The binder covered a mostly helical surface of heme oxygenase from Paracoccus, where a patch of aliphatic and aromatic side chains lay among many arginines and a few aspartates. Nothing was tested at the bench: the structures and the changes in binding all came from computation.

Target sequence: MKPDSLRRNLYLGTRDLHDALDQSIGAFADRDDYARYLLGTLQFRAALEPALEGGDFAALELVGELRRDLADLGLAPSPEMPPLALDTHEAKVAALYVSEGSAVGARLISRKAAELGLDDGFGARHLAQQTADRARWPAFLEWLEAQDVAQEAVVHEARKIFTLAKQAYRVDA

Starting minibinder, 64 residues: MKIELTEDEREALAYLYKSFKRFGLSGLSKEEIRDAVEDIAEFFGLSDESSVEKILEAFLELIF

The two are predicted to dock like this:
């Protein structure tokens, strides 16, 4: 068992919300399912990524590619959510956990997108970006271990962020 | 199951199984399944080959 109590506390303290988010996103039976995923993902990351600018850990920036992917499918973005207010270091650490952790399973999502005819040149550019560097997550975990934070506050903030993410995926058509 | 898994290895296996059910990953090559196991194990902080092999073996037994 790893001695990393922050990583483990974050996982255990948010797994219920992560599971609920995955259920809301669903599987990609067709391009309409994938489009709902893209719309929710763009809406959430457009609110998240500006709030992470200039931080100690360089967050992956997917919004540009997500906009291009949505445009490939001929779709307009959902109404914007306000940028997240990350007022403490704990909130910023939590937001990075959610954003960097969203790459888990991205290869599986990318494979489903390919079955729908979507790839790094059309409709799935953001997934190619997420899967380009396998070293990102281990580097993030190393950085996470080094943070001097109140762990309970980080978990609390992460739960708030997962709840906001789930709202983005419930957008009415 | 006759494969002894740590708590983290069990969580990784559960995540892998949920992903398989969610996406219907029939038709994947053995190499593609191993790649998915490696990604998910790494998310749980399980970087060693022993953990990857144990999770993979347990997963293959679970889906048959």

On the binder's first helix, E7 and D8 paired with target R8, E11 with target R15, and K18 and R22 with target D19 and D22, while F23 lay against target F28, L108, I109 and K112. On its second helix, E32 and D39 met target arginines, F43 rested on target Y11, G101, V104 and W137, and F44 touched target Y11. Each round made substitutions in the reference, meaning the best binder up to that point.

In round 1, E11->A/F44->M lowered computed binding. Alanine gave up the glutamate's salt bridge to target R15 and its hydrogen bond to target Y11, whereas methionine still leaned on that tyrosine. The lost polar contacts offered a likely explanation, although the two substitutions were not separated.

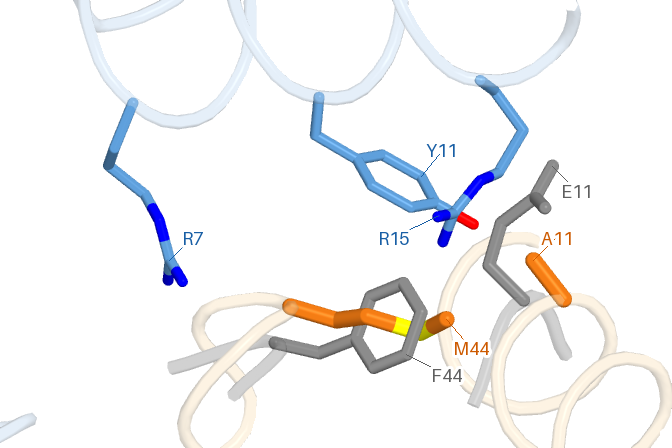
E11->A and F44->M beside target R7, Y11 and R15, with old side chains in gray, new ones in orange and target residues in blue. Dashes in these pictures mark polar contacts in a single prediction; some don't hold up in repeat predictions, and the text doesn't count them.

Round 2 tried E7->K/L25->E/F44->Y, and computed binding went down. The complex could not be placed reliably, so its contacts were uncertain. Lysine may have been repelled by target R8, the former partner of binder E7, and glutamate may have been a poor replacement for a leucine touching target L108.

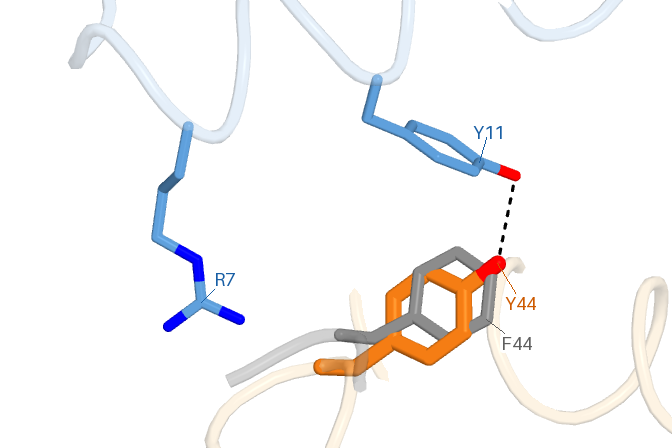
F44->Y near target R7 and Y11.

With E7->D/A14->D in round 3, computed binding went up, and this design became the reference. The shorter D7 hardly reached target R8, which instead gained a salt bridge to binder E11. Position 14 had no lasting contact with the target before or after. Extra negative charge may have suited the nearby arginines, but the contacts gave no clear reason for the gain.

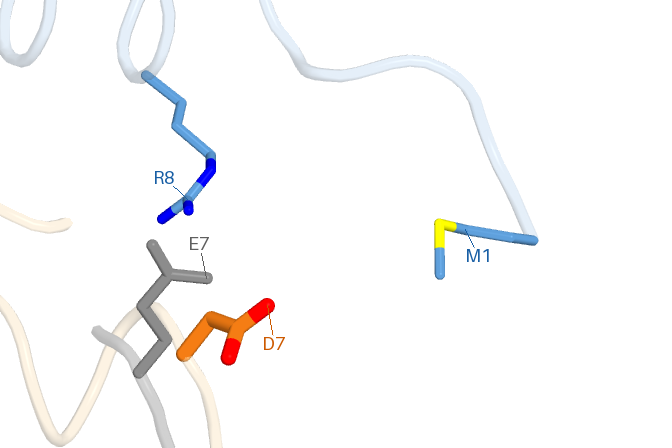
E7->D with target M1 and R8.

Round 4, L28->P/E32->D/F44->M, sent computed binding sharply down. Proline in the binder's loop lost the leucine's contact with target R111, and the shorter D32 no longer formed a salt bridge to it. The binder shifted, with M44 lying on target V104 and W137 instead of Y11, which made the cost hard to assign to any one substitution.

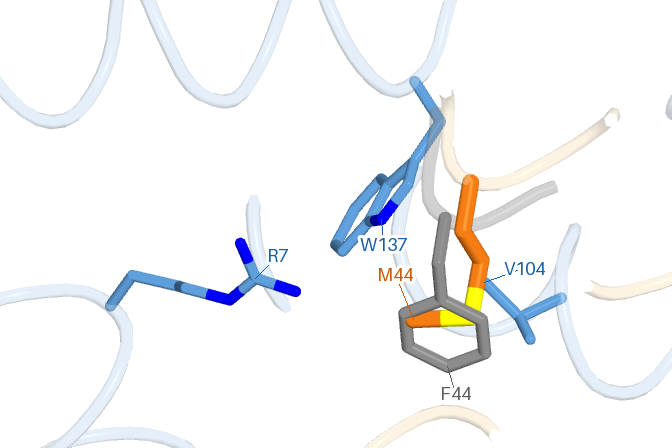
F44->M with target R7, V104 and W137, the old binder overlaid on the new pose.

After F23->D/E42->R in round 5, computed binding fell. Aspartate only grazed the largely nonpolar site that the phenylalanine had filled among target A27, F28, L108, I109 and K112. At binder position 42, a salt bridge to target R134 gave way to two positive charges close together. Either change could have accounted for the decline.

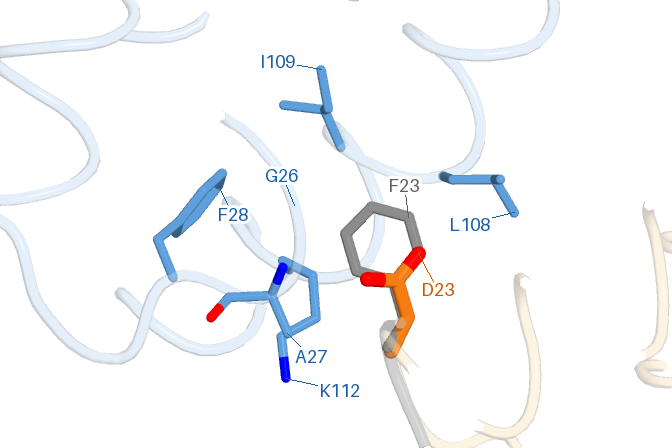
F23->D among target G26, A27, F28, L108, I109 and K112.

E11->D/F23->Y/S26->G left computed binding about level in round 6, and the reference stayed. D11 kept the salt bridge to target R8 and also reached target R15 and Y11. Tyrosine occupied the phenylalanine's site, and position 26 remained out of contact. Binder R22 lost its hydrogen bond to the backbone of target G26, perhaps offsetting the gains.

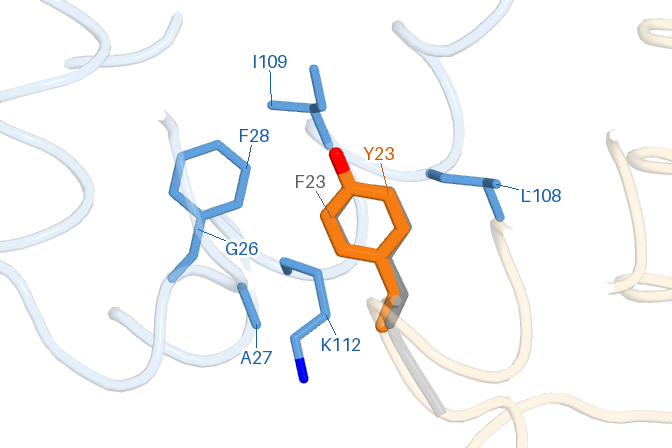
F23->Y among target A27, F28, L108, I109 and K112.

Round 7 combined F23->Y/F43->A/G45->S, and computed binding dropped steeply. A43 still touched target V104 and W137 but lost the ring's reach to target Y11 and G101. Y23 kept only part of its packing, and position 45 stayed peripheral. Since Y23 had been tolerated in round 6, removing the F43 ring seemed the likeliest cause.

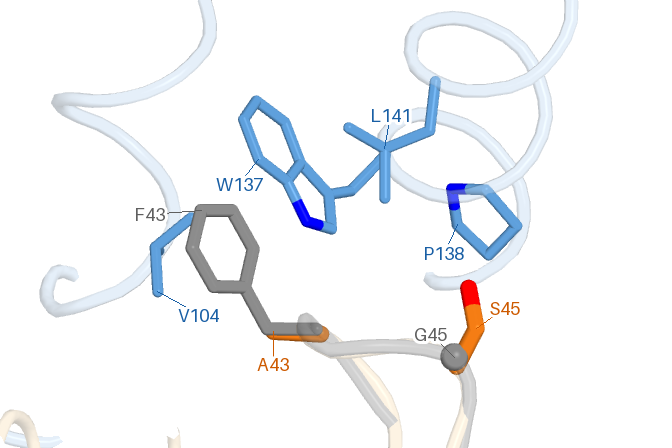
F43->A and G45->S with target V104, W137, P138 and L141, the old binder overlaid on the new pose.

In round 8, E11->D/L28->Y/L60->K raised computed binding, and all three substitutions entered the reference. Where leucine had touched only target R111, Y28 lay across target L108, R111 and K112 and hydrogen-bonded to the L108 backbone. D11 again added contacts with target R15 and Y11, while position 60, on the third helix, stayed clear of the target. Because D11 had brought no net gain in round 6, the tyrosine, able both to pack and to donate a hydrogen bond, was a plausible contributor, though it was not tested alone.

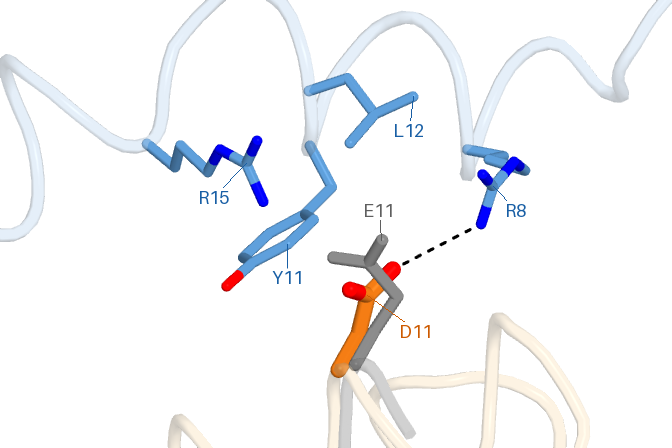
E11->D with target R8, Y11, L12 and R15.

G27->Q/E38->R/F43->G took computed binding far down in round 9. Glycine kept the backbone hydrogen bond to target W137 but had no side chain to cover target G101, V104 and W137, echoing round 7. Reversing the charge at binder position 38 also removed a salt bridge to target R134, and Q27 found no stable partner.

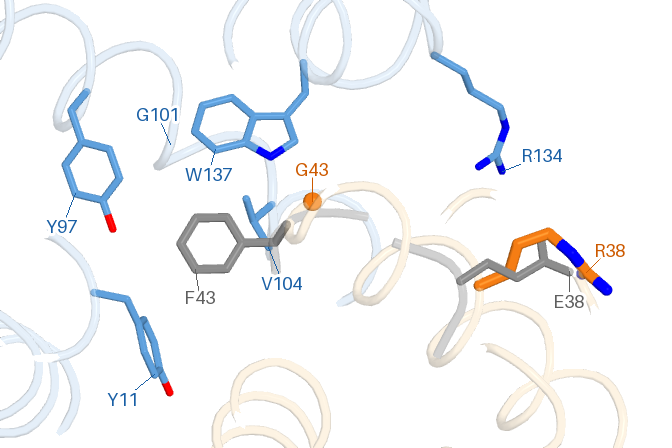
F43->G and E38->R with target G101, V104, R134 and W137.

Round 10 introduced R22->F/F23->Y, and computed binding declined. F22 lay against target D19, D22 and Q23 but could not replace the arginine's salt bridge to target D22 or its hydrogen bond to target G26. Y23 hydrogen-bonded to target D22 and left target A27 and F28. These new contacts apparently did not repay the old ones.

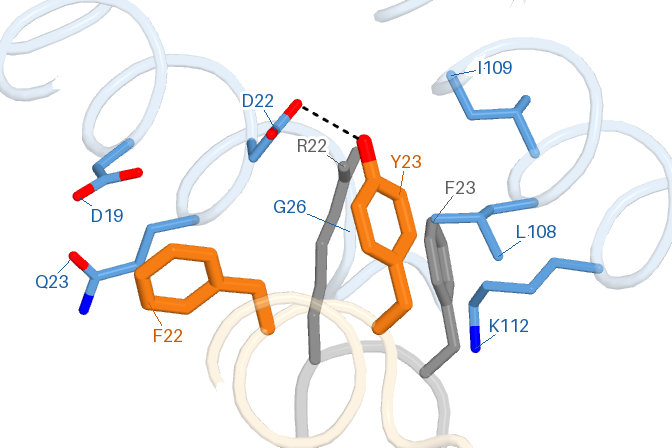
R22->F and F23->Y with target D19, D22, Q23, G26 and I109.

With S26->G/I40->V/F44->H in round 11, computed binding went down. Positions 26 and 40 had only brushed the target, and H44 kept the contact with target Y11 while adding a backbone hydrogen bond to target R7. Elsewhere, binder D7 lost target R8 and binder F23 lost target I109, but contacts at the substituted sites did not explain the result.

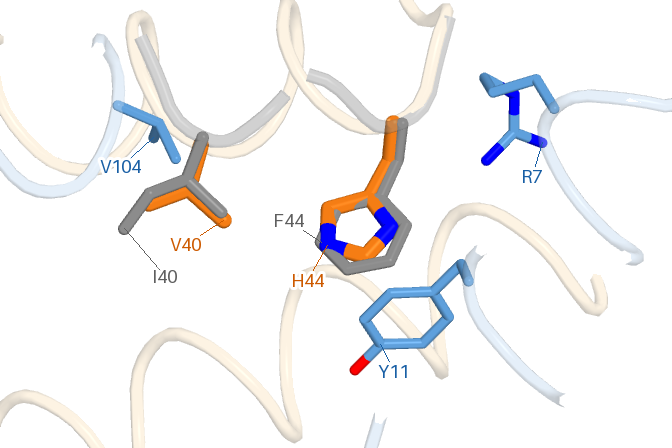
F44->H and I40->V with target R7, Y11 and V104.

R22->F/I40->V made little difference to computed binding in round 12 and was not kept. F22 again lost the salt bridge to target D22, but this time its backbone hydrogen-bonded to that of target A27. Binder F23 moved toward target D22 and I25, and V40 remained marginal. The R22 salt bridge thus appeared replaceable in this setting.

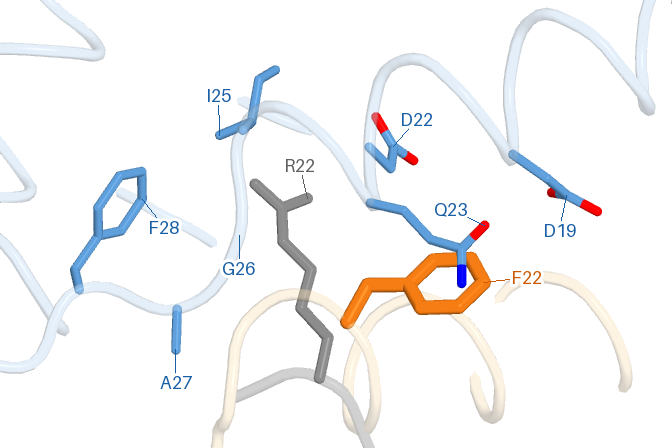
R22->F with target D19, D22, Q23 and A27.

In round 13, Y17->R/F44->H left computed binding essentially unchanged, so the reference stood. Neither residue at position 17 engaged the target, and histidine behaved as in round 11, resting on target Y11 with a backbone hydrogen bond to target R7. Its flat ring seemed an adequate stand-in for phenylalanine.

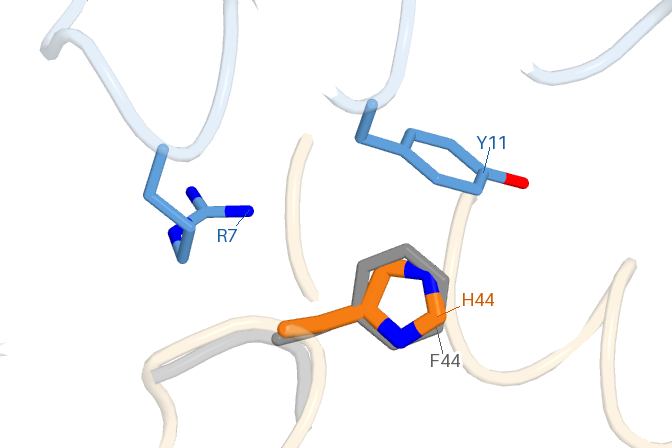
F44->H beside target R7 and Y11.

Round 14, K18->R/A36->W/D39->Q, brought a large fall in computed binding. Neutral Q39 still touched target R107 and R134 but lost the salt bridges to them. R18 stayed paired with target D19 while coming close to the like charge of target R15, and W36 put far more bulk against target L108. Lost charge pairing, repulsion and crowding could each have contributed.

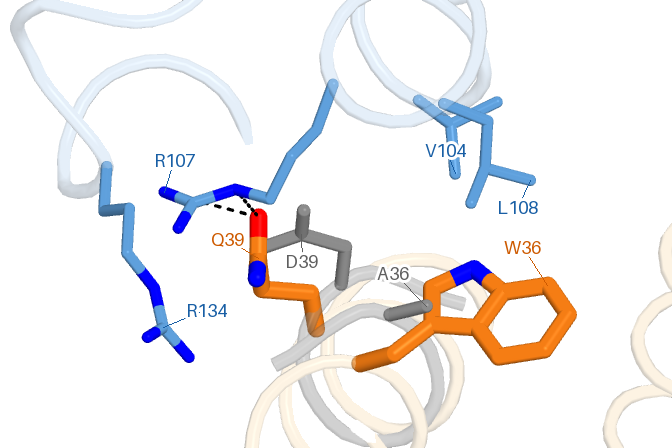
D39->Q and A36->W with target V104, R107, L108 and R134.

After R22->N/F23->W in round 15, computed binding was lower. The short, neutral asparagine gave up the arginine's bonds to target D22 and G26. Tryptophan settled against target D22, I25, G26 and I109, away from target A27, F28 and L108, suggesting that the larger ring fitted the original site less well.

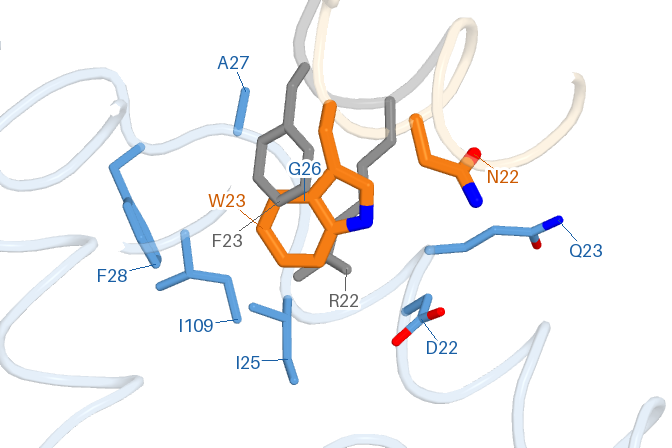
F23->W and R22->N with target D22, I25, G26, F28 and I109.

S26->T/E32->W reduced computed binding in round 16. T26 made no lasting contact. W32 lay on target L108 and R111 without the glutamate's salt bridge, and binder Y28 lost its hydrogen bond and its packing with target L108 and K112. The tryptophan may have competed with the tyrosine for the same surface.

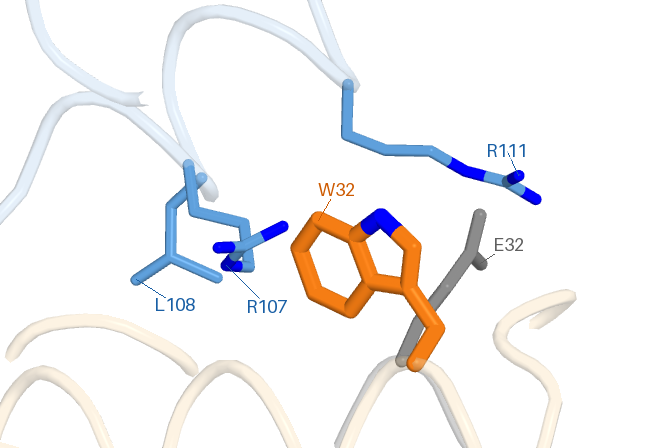
E32->W with target R107, L108 and R111.

Round 17 tried Y28->Q/D39->H/F44->W, and computed binding went down a long way. Q28 retained only the contact with target R111. H39 hydrogen-bonded to the backbone of target A103 and V104 but gave up the salt bridges to target R107 and R134, while W44 touched target Y11 and V104. Losing the tyrosine and the acid together probably outweighed the new contacts.

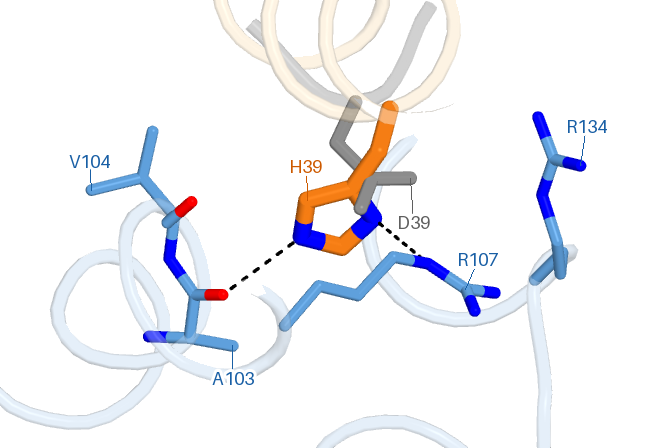
D39->H with target A103, V104, R107 and R134.

The best design overall was the reference from round 8, carrying E7->D/E11->D/A14->D/L28->Y/L60->K. Its computed binding was far above that of the start, and its interface was predicted with confidence.

Final sequence: MKIELTDDERDALDYLYKSFKRFGLSGYSKEEIRDAVEDIAEFFGLSDESSVEKILEAFKELIF

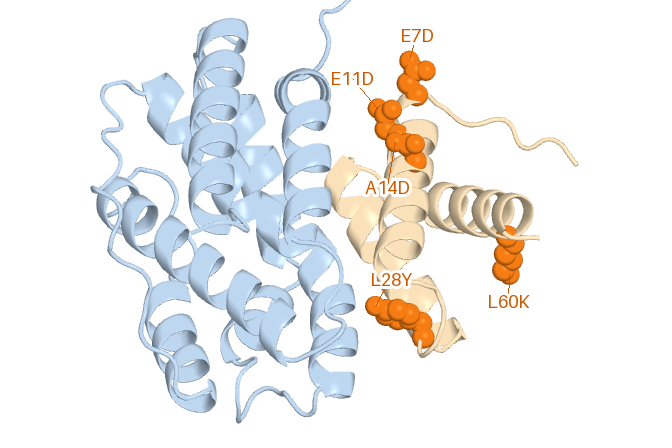
The final complex, with the target in pale blue, the binder in pale orange and side chains that differ from the start as orange spheres.

For this target, the predictions favored aromatic side chains on the nonpolar patches and acids facing the arginines. Binder F43 covered target G101, V104 and W137, binder F23 filled the site by target F28 and I109, and binder Y28 spanned target L108, R111 and K112. Binder aspartates at 7, 8 and 11 faced the cluster of target R7, R8 and R15, binder E32 paired with target R111, and binder E38 and D39 engaged target R134, with D39 also reaching target R107. There was some latitude for phenylalanine at binder position 22, tyrosine at 23 and histidine at 44, although each also appeared in a design that scored lower.

The predictions disfavored designs that shrank binder F43, neutralized D39, replaced the residue at 28 with proline or glutamine, put aspartate or tryptophan at 23, added bulk at 32 or 36, or turned positive charges toward the target's arginines. Every round changed several residues, so these preferences were inferred from combinations, with the most consistent support for a ring at binder position 43 and an acid at 39.